Reshaping a nanobody against a DUF1877 family protein

The surface this nanobody covers, on a DUF1877 family protein from Cellulosimicrobium, is assembled from distant parts of the target's chain. Helices and strands supply aromatic and aliphatic side chains, loops add several glutamates, and both ends of the chain join the same patch.

The target sequence is: MGILTDYFAAPDDTRAATAAALGPDSPDPLTSQPAFATVELKGIDPFVVAGTLTSLLTDRPYAEVTADARHGSLVATAGDEGPWVVSVTDTLVGALAGATPAALDEVAVRWAATEELEGSDPADLADALHRLSALCARADDAGHRLYCWTSL

The starting nanobody is: EVQLVESGGGVVQPGGSLRLSCAASGFPFSLSLMSWVRQAPGKGPEWVSYIFPVESMKRYADSVKGRFTISRDNSKNTLYLQMNSLRPEDTALYYCAKPKYRRGDWYFDLSSQGTLVTVSS

Computed backbone of the complex, before any changes:
């Protein structure tokens, strides 16, 4: 079973929705560059796994951070069985963009200890967090939001 | 501790219908990817369907597409499988599962009891 979870930045839900059919990394026909700034993260779903990350980064309860209306909300589908685009909370984006490298490394260890990521190497998760943090910083600078493209 | 309890299996004739239920506890069910997996006598496990926390984000194995419908009730922490137009080859022990990502790959934990579906030929 191969589940893809690609995180990307877009100006709004309408633009993010255009990524559904071909993925956010597909070349823009006008520039031949990827249509969206994208980070591919294996095993990092935008629901429970992103929720635990948000809780760890903000020291807020899991139930509170996952109650945000943007948390894992469906933005678009390319068909009956996907692919799909879901939204990511602005809370998570801000927390990742504002985190120091040391804080990301500390969170990666705690994140690796969660049930959903049992057996993961904390160093691999730290690398994922640094790449995601860079994407979030770019999104903040551009006034963009974050989304996750999911395919089964 | 993750706990999954399947029910609703039984003996039916070809062309019949059954609805399976899975009561979930010990994890955030409403935010978890859930699956039905079946194991026919003498065969390995076969995935049947997946459903994400969003009801419309679901997929089926080709062998059951158009006949089976996966659904969930997040307020009751319950997963369902409506099985219509049942065939003898659907005879199996059916498990609900919460897939886990471990060591770069996805796994099904089939440690629950399951619920037996027998379609008599």
């Amino acid at each position: 079973m191969g589940i893809l979870t690609d995180y990307f930045a877009a100006p709004d839900d309408t633009r993010a929705a255009t990524a559904a059919a071909l993925g956010p990394d597909s070349p823009d026909p006008l520039t031949s560059q990827p249509a969206f700034a994208t980070v591919e993260l294996k095993g990092i779903d935008p629901f429970v796994v992103a929720g635990t990350l948000t809780s760890l980064l903000t020291d807020r309860p899991y139930a509170e951070v996952t109650a945000d209306a943007r948390h894992g909300s469906l933005v678009a589908t390319a068909g009956d069985e996907g692919p799909w685009v879901v939204s990511v909370t602005d809370t998570l984006v801000g927390a990742l963009a504002g985190a120091t490298p040391a804080a990301l490394d500390e969170v990666a260890v705690r994140w690796a200890a969660t049930e959903e990521l049992e057996g993961s190497d904390p160093a691999d998760l730290a690398d994922a967090l640094h790449r995601l943090s860079a994407l979030c910083a770019r999104a903040d600078d551009a006034g963009h939001r974050l989304y996750c493209w999911t395919s089964l | 501790e993750v706990q999954l309890v399947e029910s609703g299996g039984g003996v039916v004739q070809p062309g019949g219908s059954l609805r399976l239920s899975c009561a979930a506890s010990g994890f955030p069910f409403s935010l978890s990817l859930m699956s039905w997996v079946r194991q026919a006598p003498g065969k390995g496990p076969e995935w049947v369907s997946y459903i994400f926390p969003v009801e419309s984000m679901k997929r089926y194995a080709d062998s059951v597409k158009g006949r089976f419908t996966i659904s969930r009730d997040n307020s009751k922490n319950t997963l369902y499988l409506q099985m219509n137009s049942l065939r003898p080859e659907d005879t199996a022990l059916y498990y609900c599962a919460k897939p886990k990502y471990r060591r770069g790959d996805w796994y099904f934990d089939l440690s629950s009891q399951g619920t037996l579906v027998t379609v008599s030929s």

Residues are numbered sequentially along each chain, not by an antibody scheme. All structures and binding outcomes here are computed predictions, not laboratory measurements. Each design makes one or two replacements in the current lead, the best design so far, which at first is the starting nanobody.

1. Leu31Tyr/Tyr101Trp enlarges two binder side chains. Leu31 rests against the target's Phe47, Val48, Tyr62 and Thr66 and shares a backbone hydrogen bond with Val48, while binder Tyr101 lies against target Lys42 and Gly43. The pair is predicted to weaken binding greatly. The variant has no reliable modelled placement, so crowding at either site is only a guess, and neither replacement is kept.

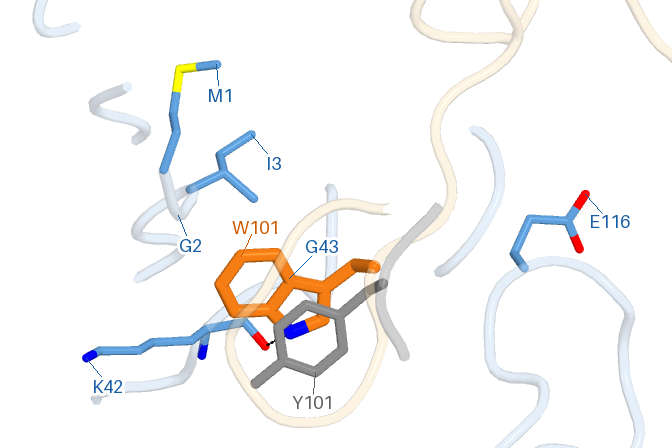
Tyr101Trp beside target Met1, Ile3, Lys42, Gly43 and Glu116, with the old side chain in gray, the new one in orange and target residues in blue. The close-ups each come from a single predicted structure, whose polar contacts are dashed; the discussion ignores those that don't recur across predictions.

2. Tyr50Met/Pro53Val changes a tyrosine that touches both ends of the target, Met1 and Leu152, and a proline that sits on target Phe47. In the modelled complex, this variant binds far less favorably than the current lead. Its contacts are uncertain. Both replacements give up a rigid ring, which may loosen the binding surface, but their effects cannot be separated.

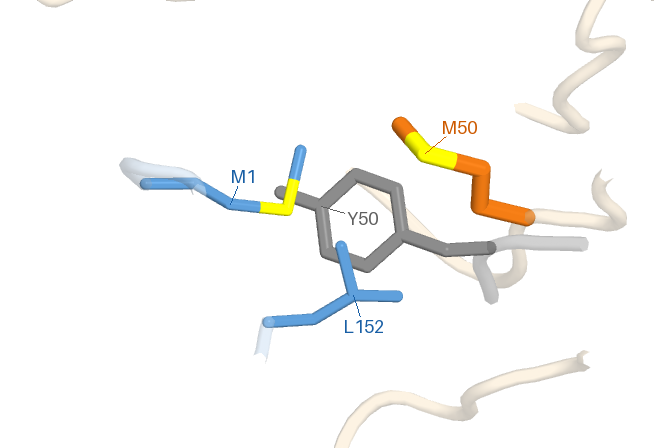
Tyr50Met with target Met1 and Leu152.

3. Pro53Val/Arg103Tyr combines the same replacement over target Phe47 with one at an arginine that only grazes target Gly119. This is expected to impair binding severely. Again the model cannot place the nanobody with confidence. Pro53Val is common to this design and the previous one, which casts suspicion on it without isolating it.

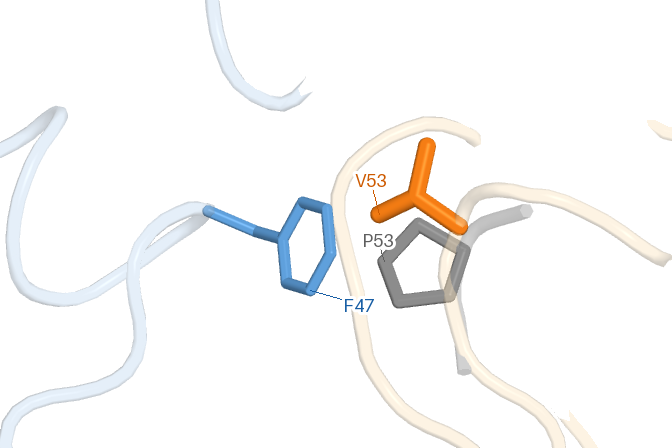
Pro53Val next to target Phe47.

4. Arg102Tyr removes a positive charge that forms a salt bridge with target Glu118. The replacement leaves predicted binding essentially unchanged. The tyrosine lies against target Glu118 and Gly119, so either this packing makes up for the charge pair or the pair is worth little, as is common for salt bridges exposed to water. The current lead keeps its arginine.

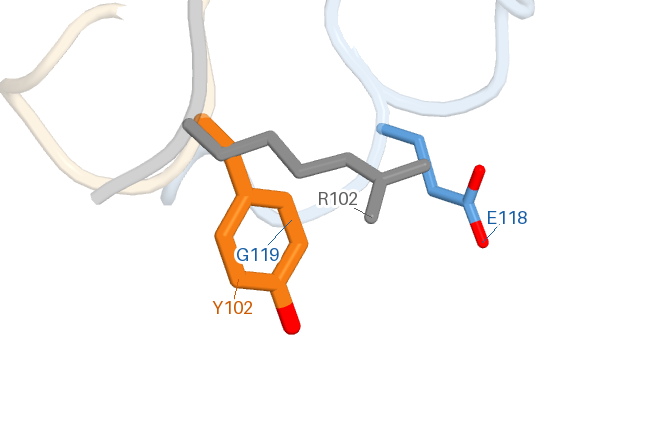
Arg102Tyr with target Glu118 and Gly119.

5. Pro53Ile/Arg102Phe alters both the proline on target Phe47 and the arginine paired with target Glu118. The modelled variant binds much less favorably than the current lead, and no trustworthy arrangement emerges. Since position 102 has just tolerated a similar aromatic ring, the proline replacement is the likelier cause. Proline restricts the backbone and may hold this loop in a shape that fits the target.

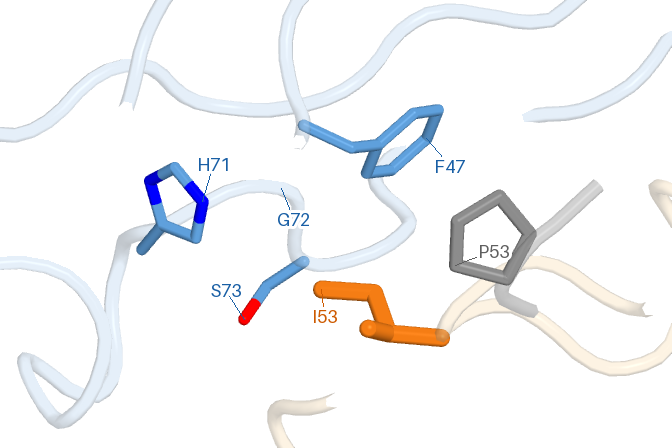
Pro53Ile near target Phe47, His71, Gly72 and Ser73.

6. Phe52Leu shrinks a binder side chain nestled among the target's Phe47, Trp84, Thr150 and Leu152. It is expected to impair binding. The leucine's contacts cannot be assigned reliably, but a smaller, branched group plausibly fills this partly aromatic pocket less well than a flat ring does.

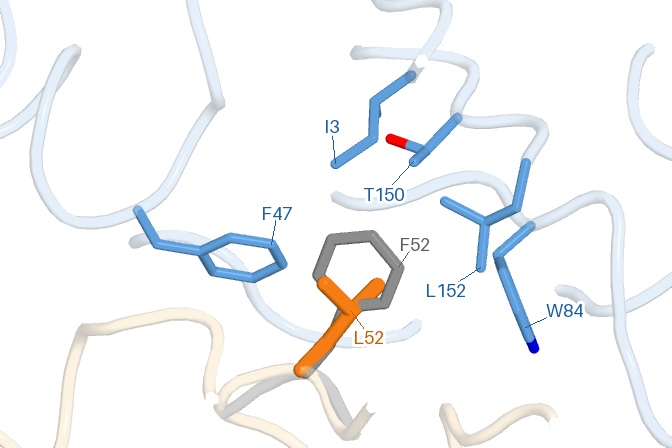
Phe52Leu among target Ile3, Phe47, Trp84, Thr150 and Leu152.

7. Leu31Phe/Arg103His replaces the leucine lying on target Phe47, Val48, Tyr62 and Thr66, along with the arginine at the edge of target Gly119. Computed binding stays about the same, and the pair is not carried forward. Binder Phe31 keeps the backbone hydrogen bond and trades target Tyr62 for His71, while His103 remains as peripheral as the arginine. Position 31 can apparently house a ring, so bulk there is an incomplete explanation for design 1.

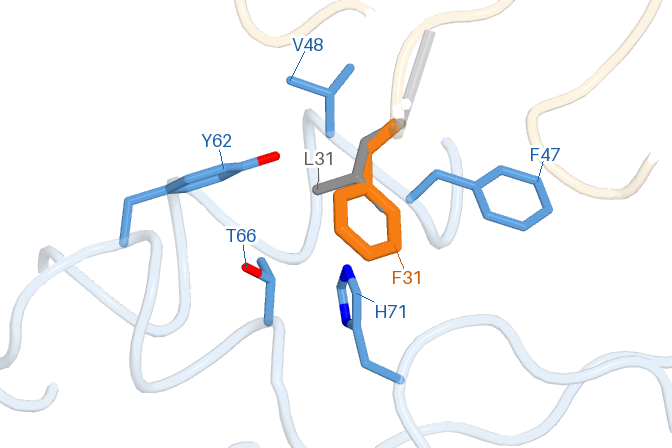
Leu31Phe with target Phe47, Val48, Tyr62, Thr66 and His71.

8. Phe52Leu/Lys100Arg takes the ring out of the pocket by target Phe47 and Trp84 and also changes a lysine that hardly reaches target Glu115. The variant is predicted to bind less favorably than the current lead. Its placement is unresolved, but the result resembles that of Phe52Leu alone, suggesting that swapping one positive side chain for another offers no rescue.

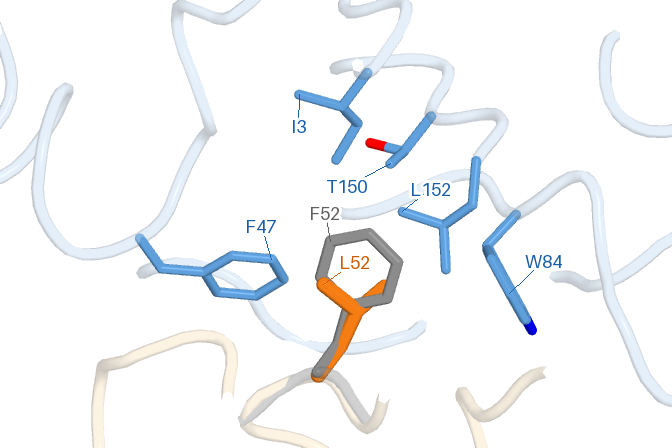
Phe52Leu surrounded by target Ile3, Phe47, Trp84, Thr150 and Leu152.

9. Val54Leu adds one carbon to a side chain touching target Leu74. This is expected to harm binding. There is no dependable structure to show why, though leucine reaches farther than valine and branches at a different point, which may not suit the available space.

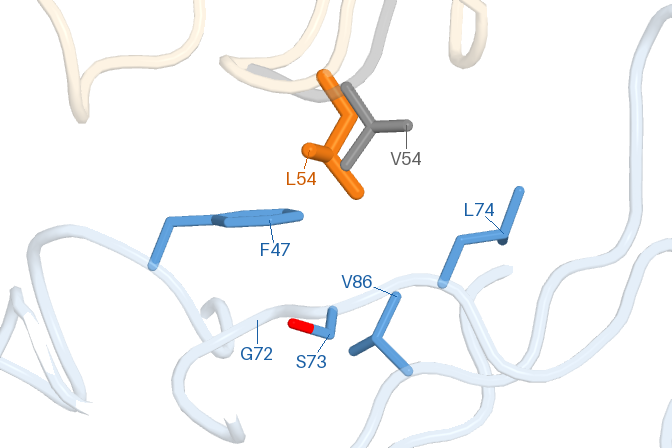
Val54Leu near target Phe47, Gly72, Ser73, Leu74 and Val86.

10. Pro53Asn/Lys98Ile replaces the proline on target Phe47 and a lysine that forms a salt bridge with target Glu116. The pair is predicted to weaken binding sharply, and the complex is too uncertain to read. The lost charge may matter, but every design lacking Pro53 has fared very poorly, whether the substitute is polar or hydrophobic. The starting nanobody is still the current lead.

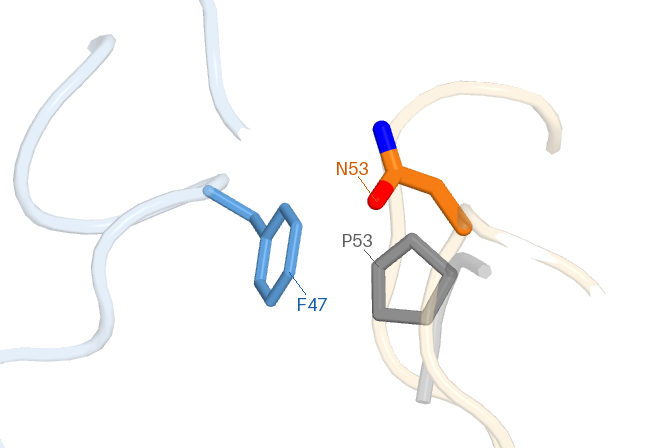
Pro53Asn beside target Phe47.

11. Tyr50Phe/Trp106Thr removes the hydroxyl from the ring touching target Met1 and Leu152, and shrinks a tryptophan lying on target Met1 and Ile3. In the modelled complex, this variant binds far more favorably and becomes the current lead. Phe50 now meets target Ile3 and Leu152, while Thr106 hydrogen-bonds to the backbone of target Met1 through both its own backbone and its side chain. Elsewhere, binder Trp47 gains contact with target Met1, binder Pro99 loses it, and binder Leu31 slips off target Val48. The smaller residues may let the target's N-terminus settle more closely, though neither can take the credit alone.

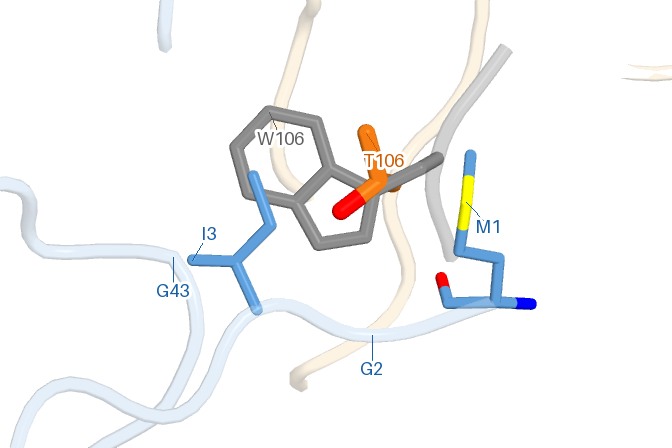
Trp106Thr with target Met1, Gly2, Ile3 and Gly43.

12. Leu31Ser/Ser32Tyr changes two neighbors: the leucine now touches only target Tyr62 and Thr66, and the serine just brushes target Val48. The pair is predicted to improve binding and is carried forward. Ser31 restores the backbone hydrogen bond to target Val48 and adds a hydrogen bond to target Tyr62. Binder Tyr32 covers Val48 and, in this model, hydrogen-bonds to target Glu116. Moving the bulk one position along may let the backbone approach while still shielding the hydrophobic valine.

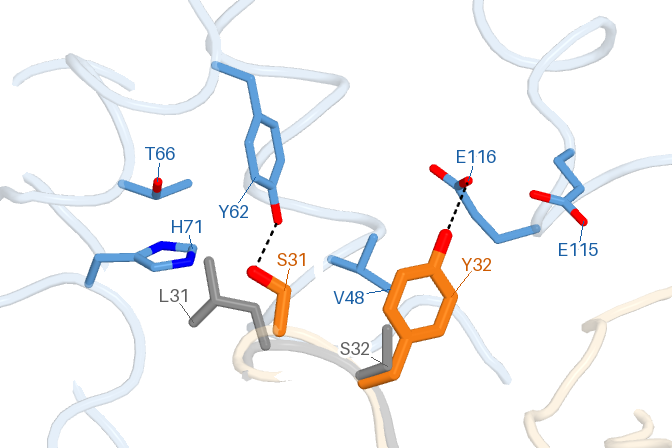
Leu31Ser/Ser32Tyr with target Val48, Tyr62, Thr66, His71, Glu115 and Glu116.

13. Phe52Tyr adds a hydroxyl to the ring that now sits among target Ile3, Phe47, Trp84 and Thr150. It strengthens predicted binding and joins the current lead. The ring stays against Phe47 and Trp84, and the hydroxyl forms a hydrogen bond with Thr150. Binder Arg59 also gains contacts with target Trp84 and the backbone of target Glu81. Read alongside Phe52Leu, this suggests a pocket that prefers a ring and offers a polar partner at its tip.

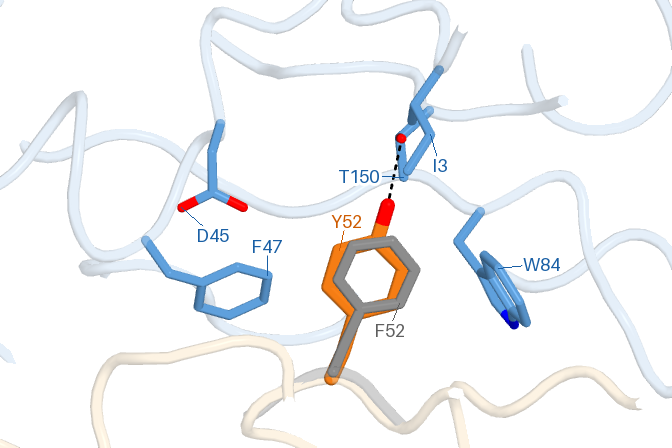
Phe52Tyr among target Ile3, Asp45, Phe47, Trp84 and Thr150.

14. Tyr32Ala/Tyr52Phe removes the ring covering target Val48 and the hydroxyl bonded to target Thr150. The modelled variant binds far less favorably than the current lead. Ala32 scarcely reaches Val48, and Phe52 occupies its pocket without the hydrogen bond. The loss is larger than the gain in design 13, which suggests that the Tyr32 ring contributes too. Both tyrosines stay.

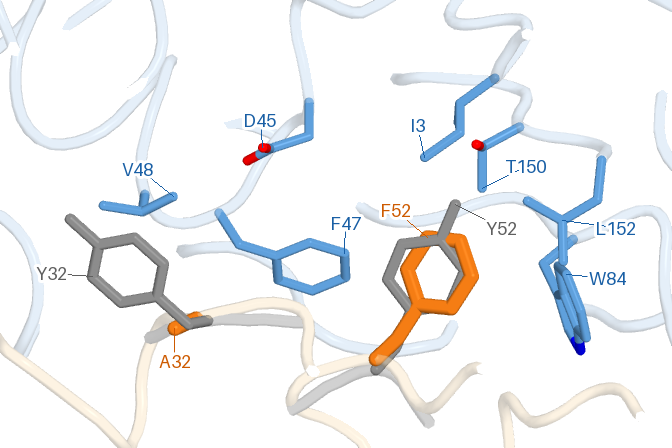
Tyr32Ala/Tyr52Phe with target Phe47, Val48, Trp84, Thr150 and Leu152.

15. Gly104Gln/Asp105Leu changes two binder residues that only skim the target, the glycine near its first three residues and its Lys42 and Gly43, the aspartate near its Met1 and Gly2. This is expected to impair binding greatly. No confident arrangement is found, so contacts cannot explain the result. Adding bulk and removing a charge may distort the loop leading into binder Thr106.

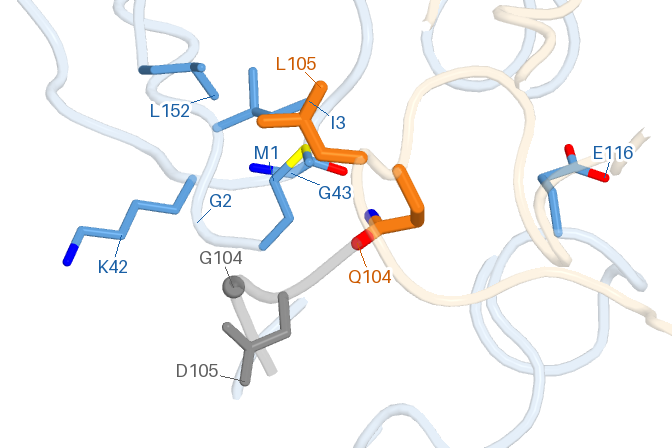
Gly104Gln/Asp105Leu laid onto the earlier design's pose, near target Met1, Gly2, Ile3, Lys42 and Gly43.

16. Gly104Asn puts a shorter amide at the same glycine, beside the target's N-terminus, Lys42 and Gly43. It leaves predicted binding about where it was and is not kept. Asn104 leans on target Lys42, and binder Asp105 gains a hydrogen bond to the backbone of target Met1, while binder Pro28 loses target Tyr62. Glycine therefore seems dispensable, and design 15 may reflect glutamine's extra length, the replacement of Asp105, or both.

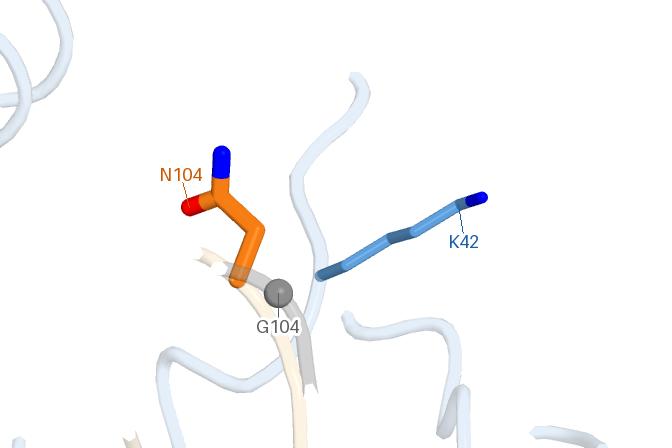
Gly104Asn next to target Lys42.

17. Ser31Leu/Phe50Tyr restores two starting residues. The serine hydrogen-bonds to target Val48 and Tyr62, and the phenylalanine touches target Met1, Ile3 and Leu152. In the computed complex, the variant binds far less favorably than the current lead. Leu31 still touches Tyr62 but loses the hydrogen bonds, and Tyr50 no longer reaches Leu152. At least one of the two earlier replacements evidently matters, so Thr106 and Tyr32 are unlikely to explain the gains of designs 11 and 12 by themselves.

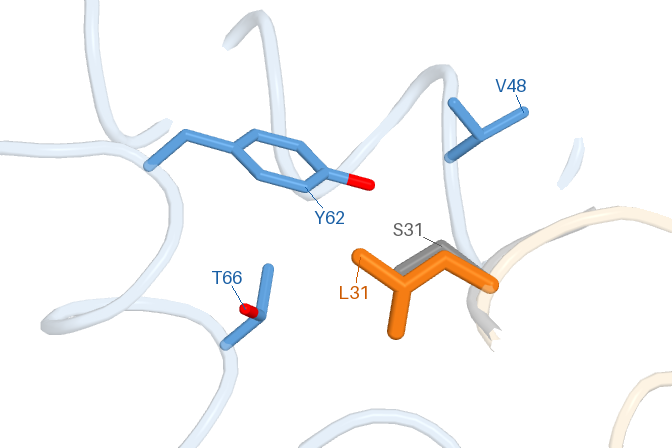
Ser31Leu with target Val48, Tyr62 and Thr66.

The best design overall is design 13, which carries Leu31Ser/Ser32Tyr/Tyr50Phe/Phe52Tyr/Trp106Thr and is predicted to bind far better than the start, with a confidently modelled interface.

Its sequence is: EVQLVESGGGVVQPGGSLRLSCAASGFPFSSYLMSWVRQAPGKGPEWVSFIYPVESMKRYADSVKGRFTISRDNSKNTLYLQMNSLRPEDTALYYCAKPKYRRGDTYFDLSSQGTLVTVSS

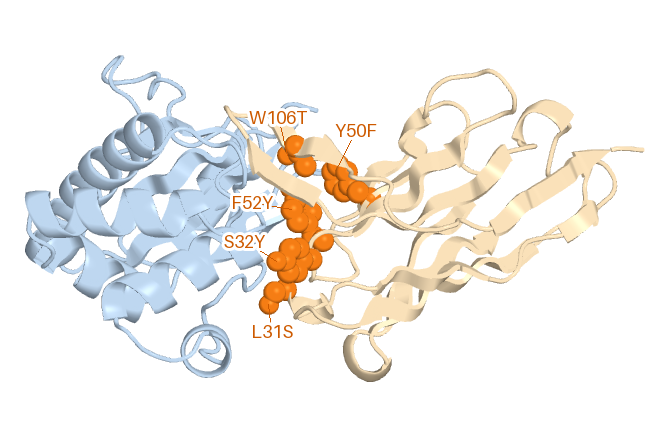
The whole final complex, with the target in pale blue, the binder in pale orange and the side chains that differ from the start as orange spheres.

So what does this target want from a binder? The predictions favor a closely fitted hydrophobic center over its Phe47, Leu74, Trp84 and Val86, supplied by binder Tyr52, Pro53, Val54 and Met57. The clearest evidence is at position 52, where single replacements rank phenylalanine above leucine, and tyrosine, with its hydrogen bond to target Thr150, above phenylalanine.

Around that center, the predictions favor small polar residues that can reach the target's backbone, each accompanied by an aromatic ring. Binder Ser31 and Tyr32 do this at target Val48, and binder Thr106 and Phe50 do it at the target's N-terminus, although the evidence comes from paired replacements. In the final model, binder Arg59 and Lys65 meet target Glu81, and binder Lys98 and Lys100 pair with target Glu115 and Glu118. Positive charge suits these acidic loops, but its value is unproven, since the only salt bridge removed on its own makes little predicted difference.

The predictions argue against replacing Pro53, lengthening Val54 to leucine, removing the rings at 32 and 52, or restoring Leu31 and Tyr50 together. Positions 102 to 104 tolerate some replacements without gain, but Gly104Gln/Asp105Leu is a reminder that residues making little contact with the target are not necessarily free to change.